# Fitting a minibinder to an Acinetobacter thioesterase domain protein

The starting design is a 65-residue helical minibinder that rests its second and third helices against a thioesterase domain-containing protein from Acinetobacter rudis. All structures and outcomes here come from calculations on the interface, not from laboratory measurement.

Target sequence: MFDLKQLPPIHYFLHGHELNWDTKTRVLKVNYVATQAMCNPRGHIEGGMLCAMLDDTMGILAALNQAERPATTVNLHMDFYRPCQIGVVHCIASFRKEGRKILNLHSEAWQDEKMIASVDAAFLLL

Starting design: NVLDLLDPEARKIFKEILEAAEKGEMSPDKLVVIVVELFSEEVDPQLVSKMLDALYEVDEERKKN

Predicted starting complex, target first:
Amino acid sequence: MFDLKQLPPIHYFLHGHELNWDTKTRVLKVNYVATQAMCNPRGHIEGGMLCAMLDDTMGILAALNQAERPATTVNLHMDFYRPCQIGVVHCIASFRKEGRKILNLHSEAWQDEKMIASVDAAFLLL
Amino acid sequence: NVLDLLDPEARKIFKEILEAAEKGEMSPDKLVVIVVELFSEEVDPQLVSKMLDALYEVDEERKKN
Repeated sequence: MFDLKQLPPIHYFLHGHELNWDTKTRVLKVNYVATQAMCNPRGHIEGGMLCAMLDDTMGILAALNQAERPATTVNLHMDFYRPCQIGVVHCIASFRKEGRKILNLHSEAWQDEKMIASVDAAFLLL
Repeated sequence: NVLDLLDPEARKIFKEILEAAEKGEMSPDKLVVIVVELFSEEVDPQLVSKMLDALYEVDEERKKN
């Protein structure tokens, strides 16, 4: 059904790598590379680019739902804690709830062993 | 093997980057930025992703020995 070896083009545009799906804990980990092209004038990564990384991680996790049904994003709520720098961004996502129609996901972005952002999201099972 | 998929020039350069990871001279988190900067315009994005994975793989093997 869903192929972890051939992800959507956005995943590779963001330099996704080191994808790890832990089937026991149901935690997904993905790394991305934040580049100079993603920076604002102050040299920090645009919040929207970081959001895209977390949305990509959560979209992959949502596709791994137990019902094996397509899912689409309903909403995202993002909190920014620290500026994102050029370099590797470690993203982690997990289910908060796998309902019959709604998936509630949580994700976090980490850099240099510090959490820089988090997202809570809802996905609709189609 | 990711090296087999690269052209000779890219393979030569990437081998040196892999060796740096293998010897622990630089963390894979820093080396991936170098790989992206050097190869993202010339190499298929999925192959670049495999190159990044290889850096972590080599580093993990180094830590076991």

From binder helix 2, Asp29, Val32, Val33 and Val36 cover target strand residues Val33, Gly87, Val88 and His90, with Val36 also reaching target His15. Binder helix 3 runs from the target's helical Tyr12 along its His15–Glu18 loop, where binder Ser49 and Asp53 hydrogen-bond to the backbone.

Each round mutates the working design, the best so far, and is compared with it. Mutations always refer to the binder.

## Helix 3 and the amino-terminal region

What does p.Gln46Val/p.Leu52Met do in helix 3? It is predicted to improve binding and becomes the working design. Val46 lies against target Tyr12, as glutamine did. Leu52 met only target His17, whereas Met52 also reaches target His15. A flexible nonpolar chain may fit better between these rings, though either mutation could supply the gain.

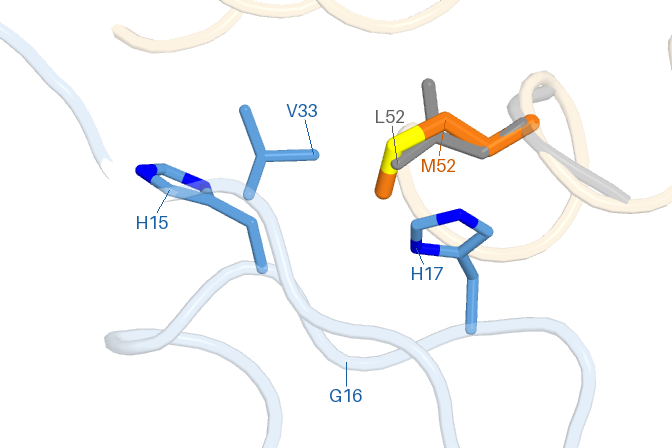
p.Leu52Met beside target His15, Gly16, His17 and Val33, with the old side chain gray, the new one orange and target residues blue. In every panel, a dashed line is a polar contact in that particular model; the text counts only contacts that most of the models share.

How does p.Leu5Ala/p.Glu22Ala fare? It scores about level, so the working design stays. Neither the loop position nor the helix 1 position holds a lasting target contact, before or after. Binder Val32 loses touch with target Val33 at no evident cost.

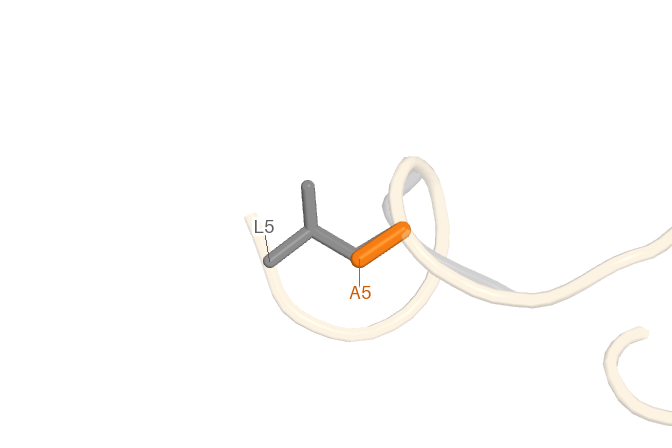
p.Leu5Ala, with no target residue near enough to draw.

What about p.Asn1Ser/p.Ala10Ser? The computed effect is negligible, and the pair is dropped. Neither the chain's first residue nor position 10 in helix 1 engages the target, so the new hydroxyls gain no partner there.

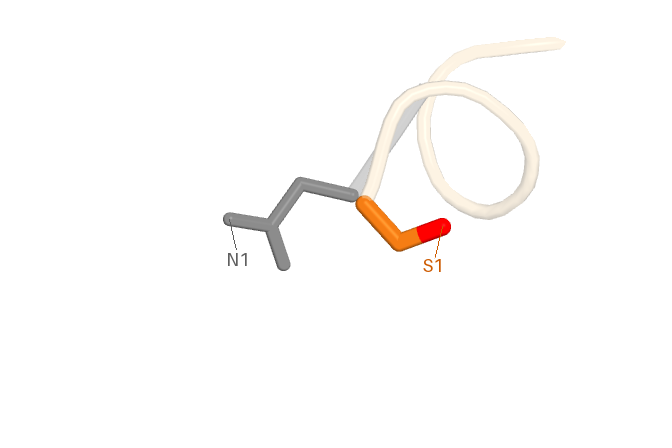
p.Asn1Ser, with no target residue within drawing range.

## Facing the target's strands and histidine loop

What follows from p.Asp29Ser/p.Asp53Leu? It scores far below the working design. Asp29 lay against target Val88 and hydrogen-bonded to target His90, while the shorter serine only grazes Val88. Leu53 removes a negative charge near target Glu18, but its side chain cannot hydrogen-bond to that residue's backbone. Losing these polar links probably outweighs the contact that binder Pro45 regains with target Tyr12.

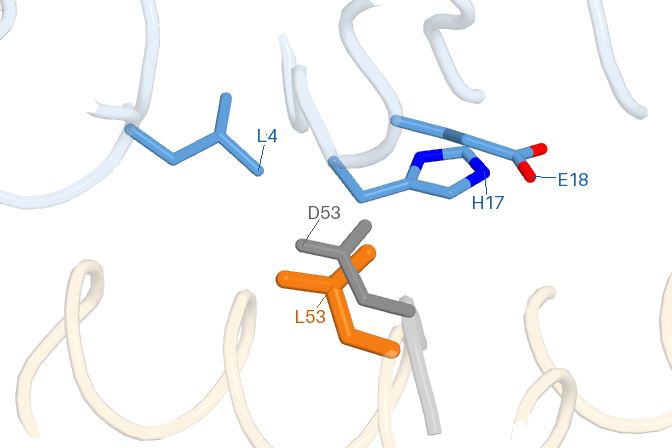
p.Asp53Leu near target Leu4, His17 and Glu18.

How does helix 3 take p.Lys50Ala/p.Met52Lys? The pair is computed to be highly unfavorable, and the binder can no longer be placed reliably. Lys50 had no persistent target contact, so suspicion falls on Lys52, which puts a charge where methionine nestled against target His15 and His17.

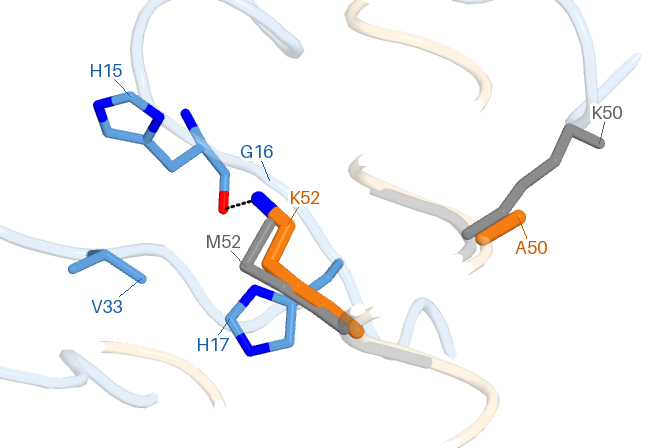
p.Met52Lys and p.Lys50Ala, with target His15, Gly16, His17 and Val33.

What comes of p.Val32Ala/p.Lys63Arg? It scores above the working design and replaces it. In helix 2, Val32 touched target Val33, whereas alanine merely brushes target His17 and Val88. Binder Tyr56 gains a hydrogen bond to target His17, perhaps because the smaller residue leaves room. Position 63 in helix 3 stays clear of the target, making Ala32 the likelier contributor, although it is not tested alone.

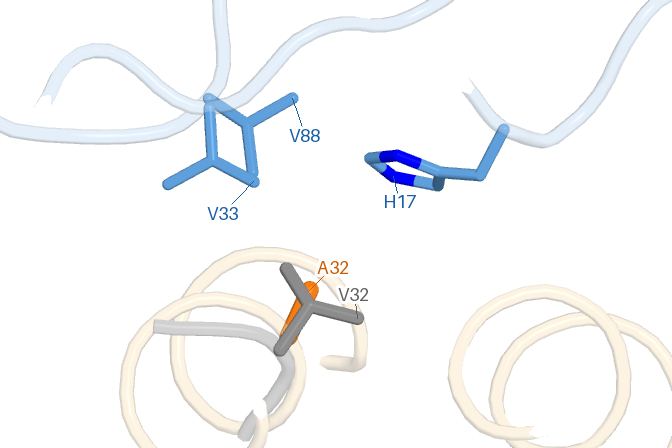
p.Val32Ala among target His17, Val33 and Val88.

Does p.Leu5Ala/p.Lys15Glu alter the prediction? The score hardly moves, and neither mutation is kept. Position 5 again makes no lasting contact, and the charge reversal in helix 1 also lies outside the interface.

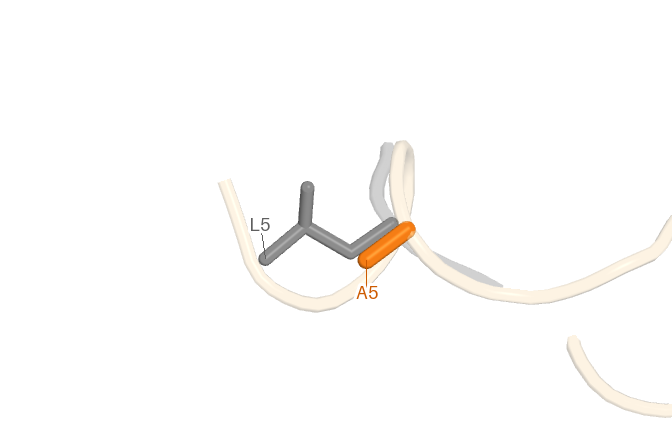
p.Leu5Ala, without any target residue close enough to show.

Where does p.Pro45Phe/p.Asp53Ser leave the design? Predicted binding is severely impaired. At the start of helix 3, proline only skimmed target Tyr12, while phenylalanine presses against both Tyr12 and Phe13. Ser53 retains the hydrogen bond to the target Glu18 backbone. These contacts do not explain the decline.

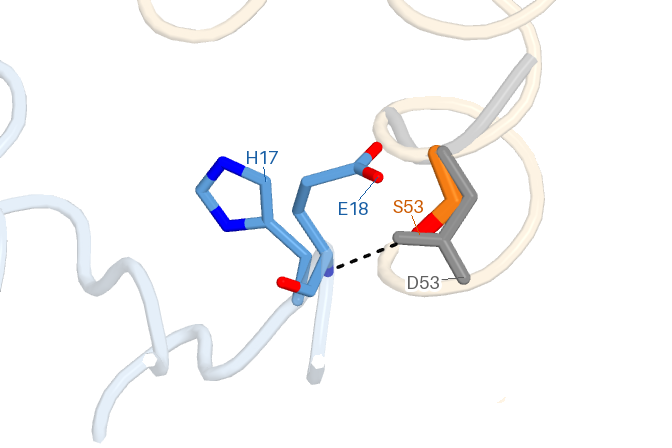
p.Asp53Ser beside target His17 and Glu18.

What is the effect of p.Val33Thr/p.Met52Val? It scores well below the working design. Thr33 keeps valine's contact with target Gly87 and adds target Val33, but brings a hydroxyl to a largely nonpolar patch. The short Val52 touches target His17 without reaching His15, and binder Tyr56 loses its hydrogen bond. Poorer filling of the histidine loop is a plausible cause.

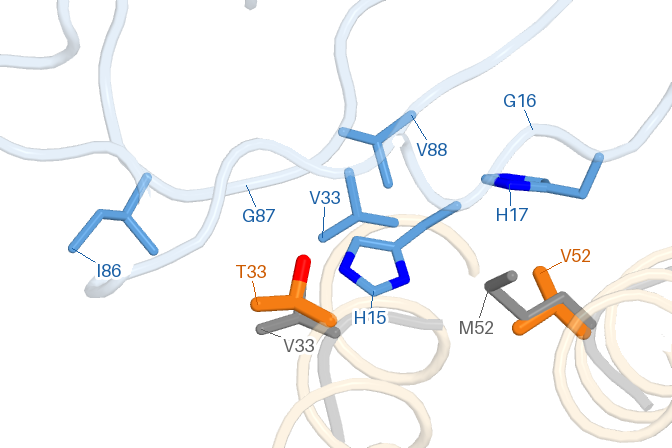
p.Val33Thr and p.Met52Val, with target residues including His15, His17, Val33 and Gly87.

## Around the central helices

What happens with p.Ser40Tyr/p.Ser49Lys? The combination is computed to be strongly unfavorable, and the binder docks differently. Loop residue Ser40 was just within reach of target His15, whereas Tyr40 meets target Val88 and hydrogen-bonds to His90. Lys49 gives up serine's contact with target Tyr12 and its bond to the Gly16 backbone, ending up loosely beside target Gln85 and Ile86. Either larger side chain may be incompatible with the original fit.

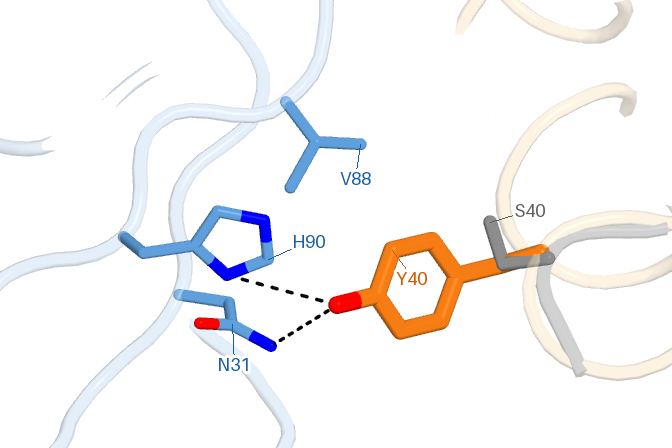
p.Ser40Tyr near target Asn31, Val88 and His90, with the old binder superimposed on the new pose.

How does p.Ala20Met/p.Ala54Leu compare? It is computed to be about neutral and is set aside. These positions, in helices 1 and 3, do not engage the target even with the added nonpolar bulk.

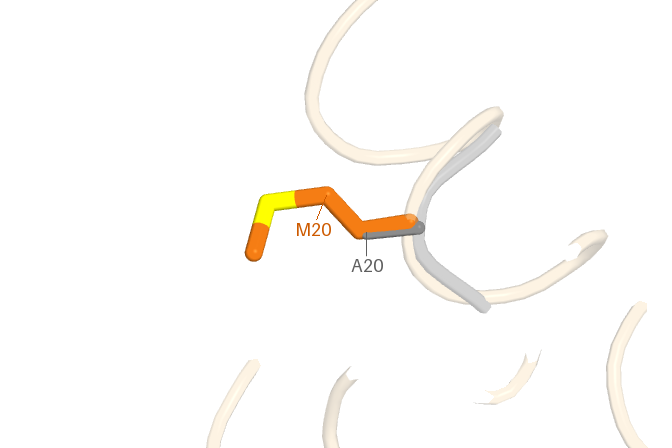
p.Ala20Met, with no target residue close enough to include.

What does p.Ala32Val/p.Met52Gln bring? It is predicted to impair binding greatly. The restored Val32 now leans on target His17. Gln52 hydrogen-bonds to that histidine but lacks methionine's contact with target His15, and binder Tyr56 loses its own bond to His17. A new hydrogen bond apparently cannot make up for the arrangement it displaces.

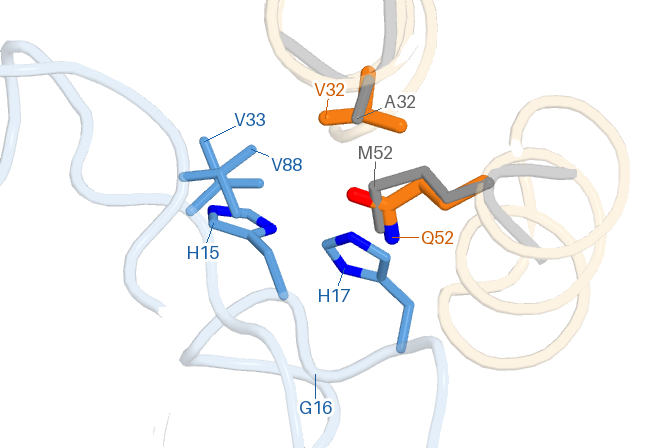
p.Met52Gln and p.Ala32Val, with target His15, Gly16, His17, Val33 and Val88.

How does helix 2 respond to p.Ala32Tyr/p.Val33Ser? The variant scores far below the working design, and the binder shifts. Tyr32 reaches well beyond alanine, meeting target His15 and His17 and hydrogen-bonding to the Tyr12 backbone. Ser33 leaves target Gly87 to bond with Glu18, while binder Tyr56 loses His17 altogether. The bulky ring may force this rearrangement, though the loss of valine could also contribute.

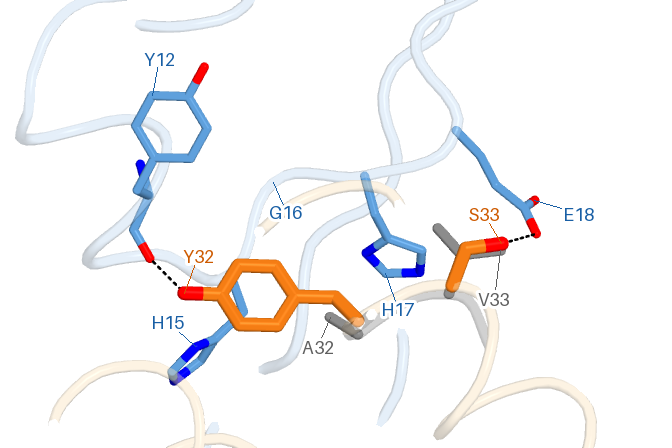
p.Ala32Tyr and p.Val33Ser near target Tyr12 and His15 through Glu18, with the old binder overlaid on the new pose.

What do we get from p.Leu55Val/p.Lys64Arg? The score is essentially unchanged, so the working design stands. Both are conservative substitutions at helix 3 positions that make no sustained target contact.

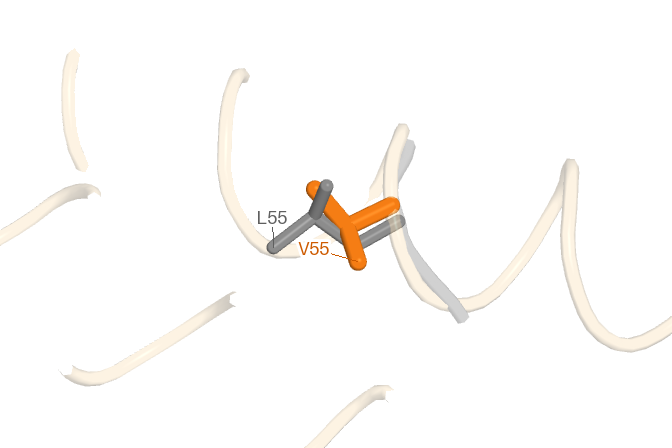
p.Leu55Val, with no target residue near enough to appear.

## Along the target surface from Tyr12 to Glu18

How does p.Asp53Glu/p.Tyr56Val turn out? It is computed to be very unfavorable. Glu53 preserves the bond to the target Glu18 backbone and lies against His17 and Glu18. Val56 still touches target Glu18 but loses tyrosine's ring contact and hydrogen bond with His17, the likelier source of the penalty. Binder Glu60 also comes near target Glu18, which may add repulsion.

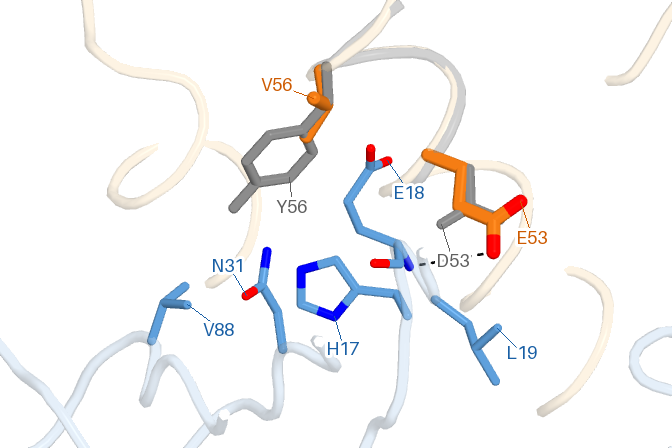
p.Asp53Glu and p.Tyr56Val, with target His17, Glu18, Leu19, Asn31 and Val88.

What results from p.Val36Ile/p.Ser49Gln? The pair scores below the working design. In helix 2, Ile36 keeps valine's contacts with target His15 and Val33. Gln49 touches target Tyr12 and His17 but forfeits serine's bond to the Gly16 backbone. As with lysine, a long side chain seems poorly placed to make that bond.

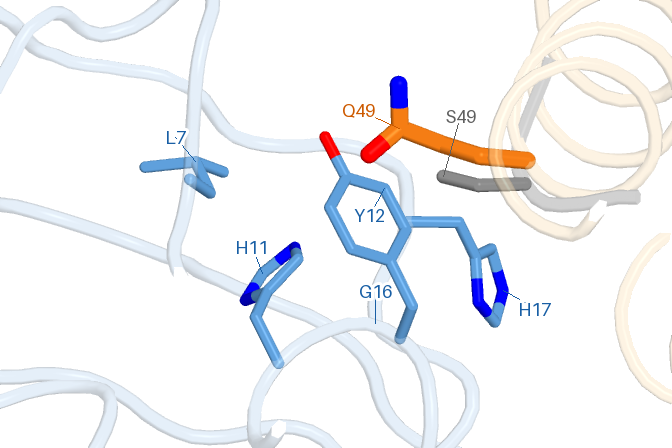
p.Ser49Gln among target Leu7, His11, Tyr12, Gly16 and His17.

What is predicted for p.Asp53Lys/p.Tyr56Ser? Modelled binding is heavily impaired. Although opposite in charge to target Glu18, Lys53 scarcely reaches it and loses aspartate's backbone bond. Ser56 hydrogen-bonds to target Glu18 but leaves His17 behind. Complementary charge does not appear to compensate for these losses.

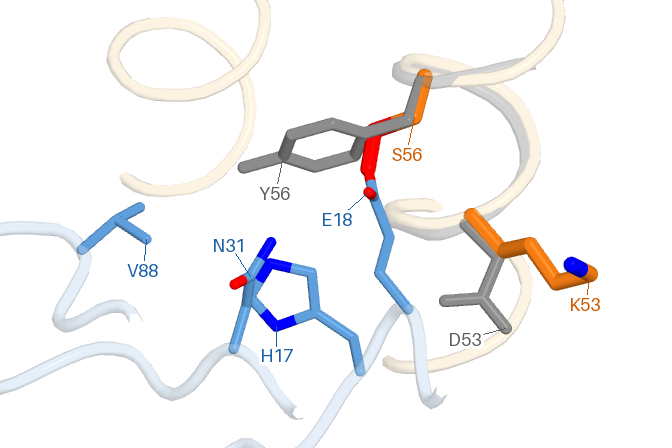
p.Tyr56Ser and p.Asp53Lys, with target His17, Glu18, Asn31 and Val88.

How does the complex handle p.Val36Glu/p.Met52Ile? It scores far below the working design, with no dependable docking arrangement. Glu36 puts a carboxylate where valine sat against target His15 and Val33, and branched Ile52 replaces the flexible methionine beside target His15 and His17. Burying a charge is probably costly, but the two effects cannot be separated.

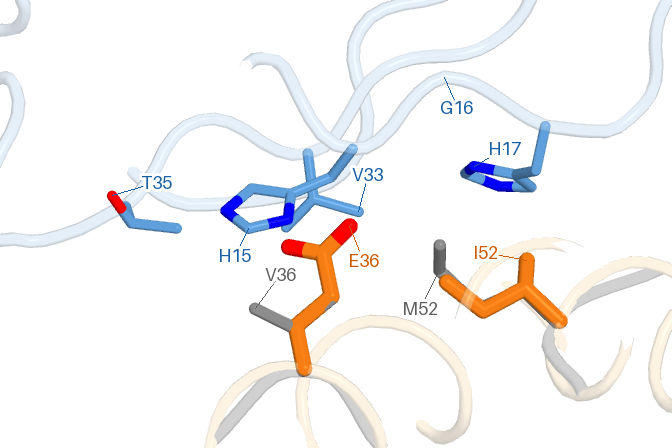
p.Met52Ile and p.Val36Glu near target His15, Gly16, His17, Val33 and Thr35, with the variant laid onto the earlier design's pose.

What does p.Val46Ala/p.Asp53Asn change? It scores about even and is not adopted. Alanine touches target Tyr12, as valine did. Asn53 keeps the bond to the target Glu18 backbone while shedding aspartate's charge, suggesting that the nearby like charge is no great burden.

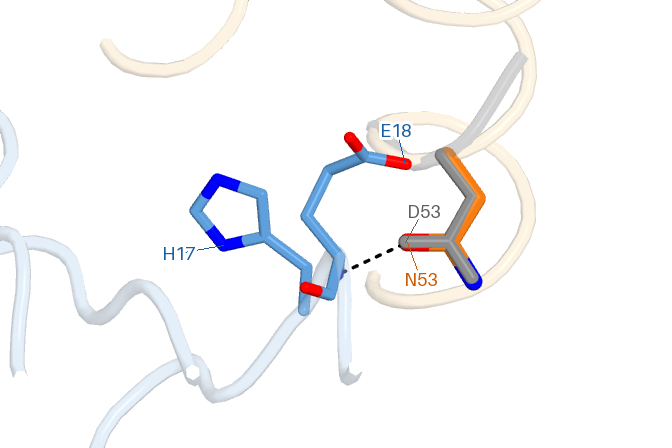
p.Asp53Asn beside target His17 and Glu18.

## The resulting interface

The best design carries p.Val32Ala/p.Gln46Val/p.Leu52Met/p.Lys63Arg. It scores far above the starting design, and its interface is predicted with confidence.

Final design: NVLDLLDPEARKIFKEILEAAEKGEMSPDKLAVIVVELFSEEVDPVLVSKMMDALYEVDEERRKN

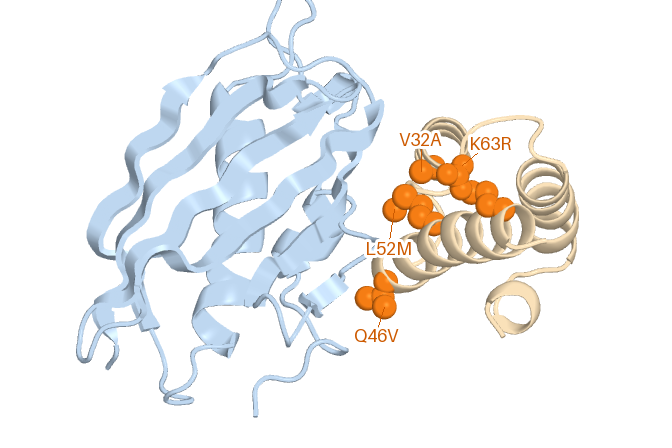
The whole final complex, with the target pale blue, the binder pale orange and side chains that differ from the start shown as orange spheres.

Because the mutations come in pairs, preferences at single positions remain inferences. Along the target's histidine loop, the predictions favor a flexible, nonpolar Met52 spanning His15 and His17, and an aromatic Tyr56 that covers His17 and hydrogen-bonds to it. They also favor compact polar residues that reach the target backbone: Ser49 for Gly16, and aspartate or asparagine at 53 for Glu18. Beside target Tyr12, valine or alanine serves at 46.

Over the target's strands, the predictions favor Asp29 bonding to His90, nonpolar valines at binder positions 33 and 36, and a small alanine at 32. They argue against charge at 36 or 52, polar or branched replacements for Met52, long side chains at 49, bulk at 32 and small residues at 56. Mutations confined to positions away from the target make little computed difference.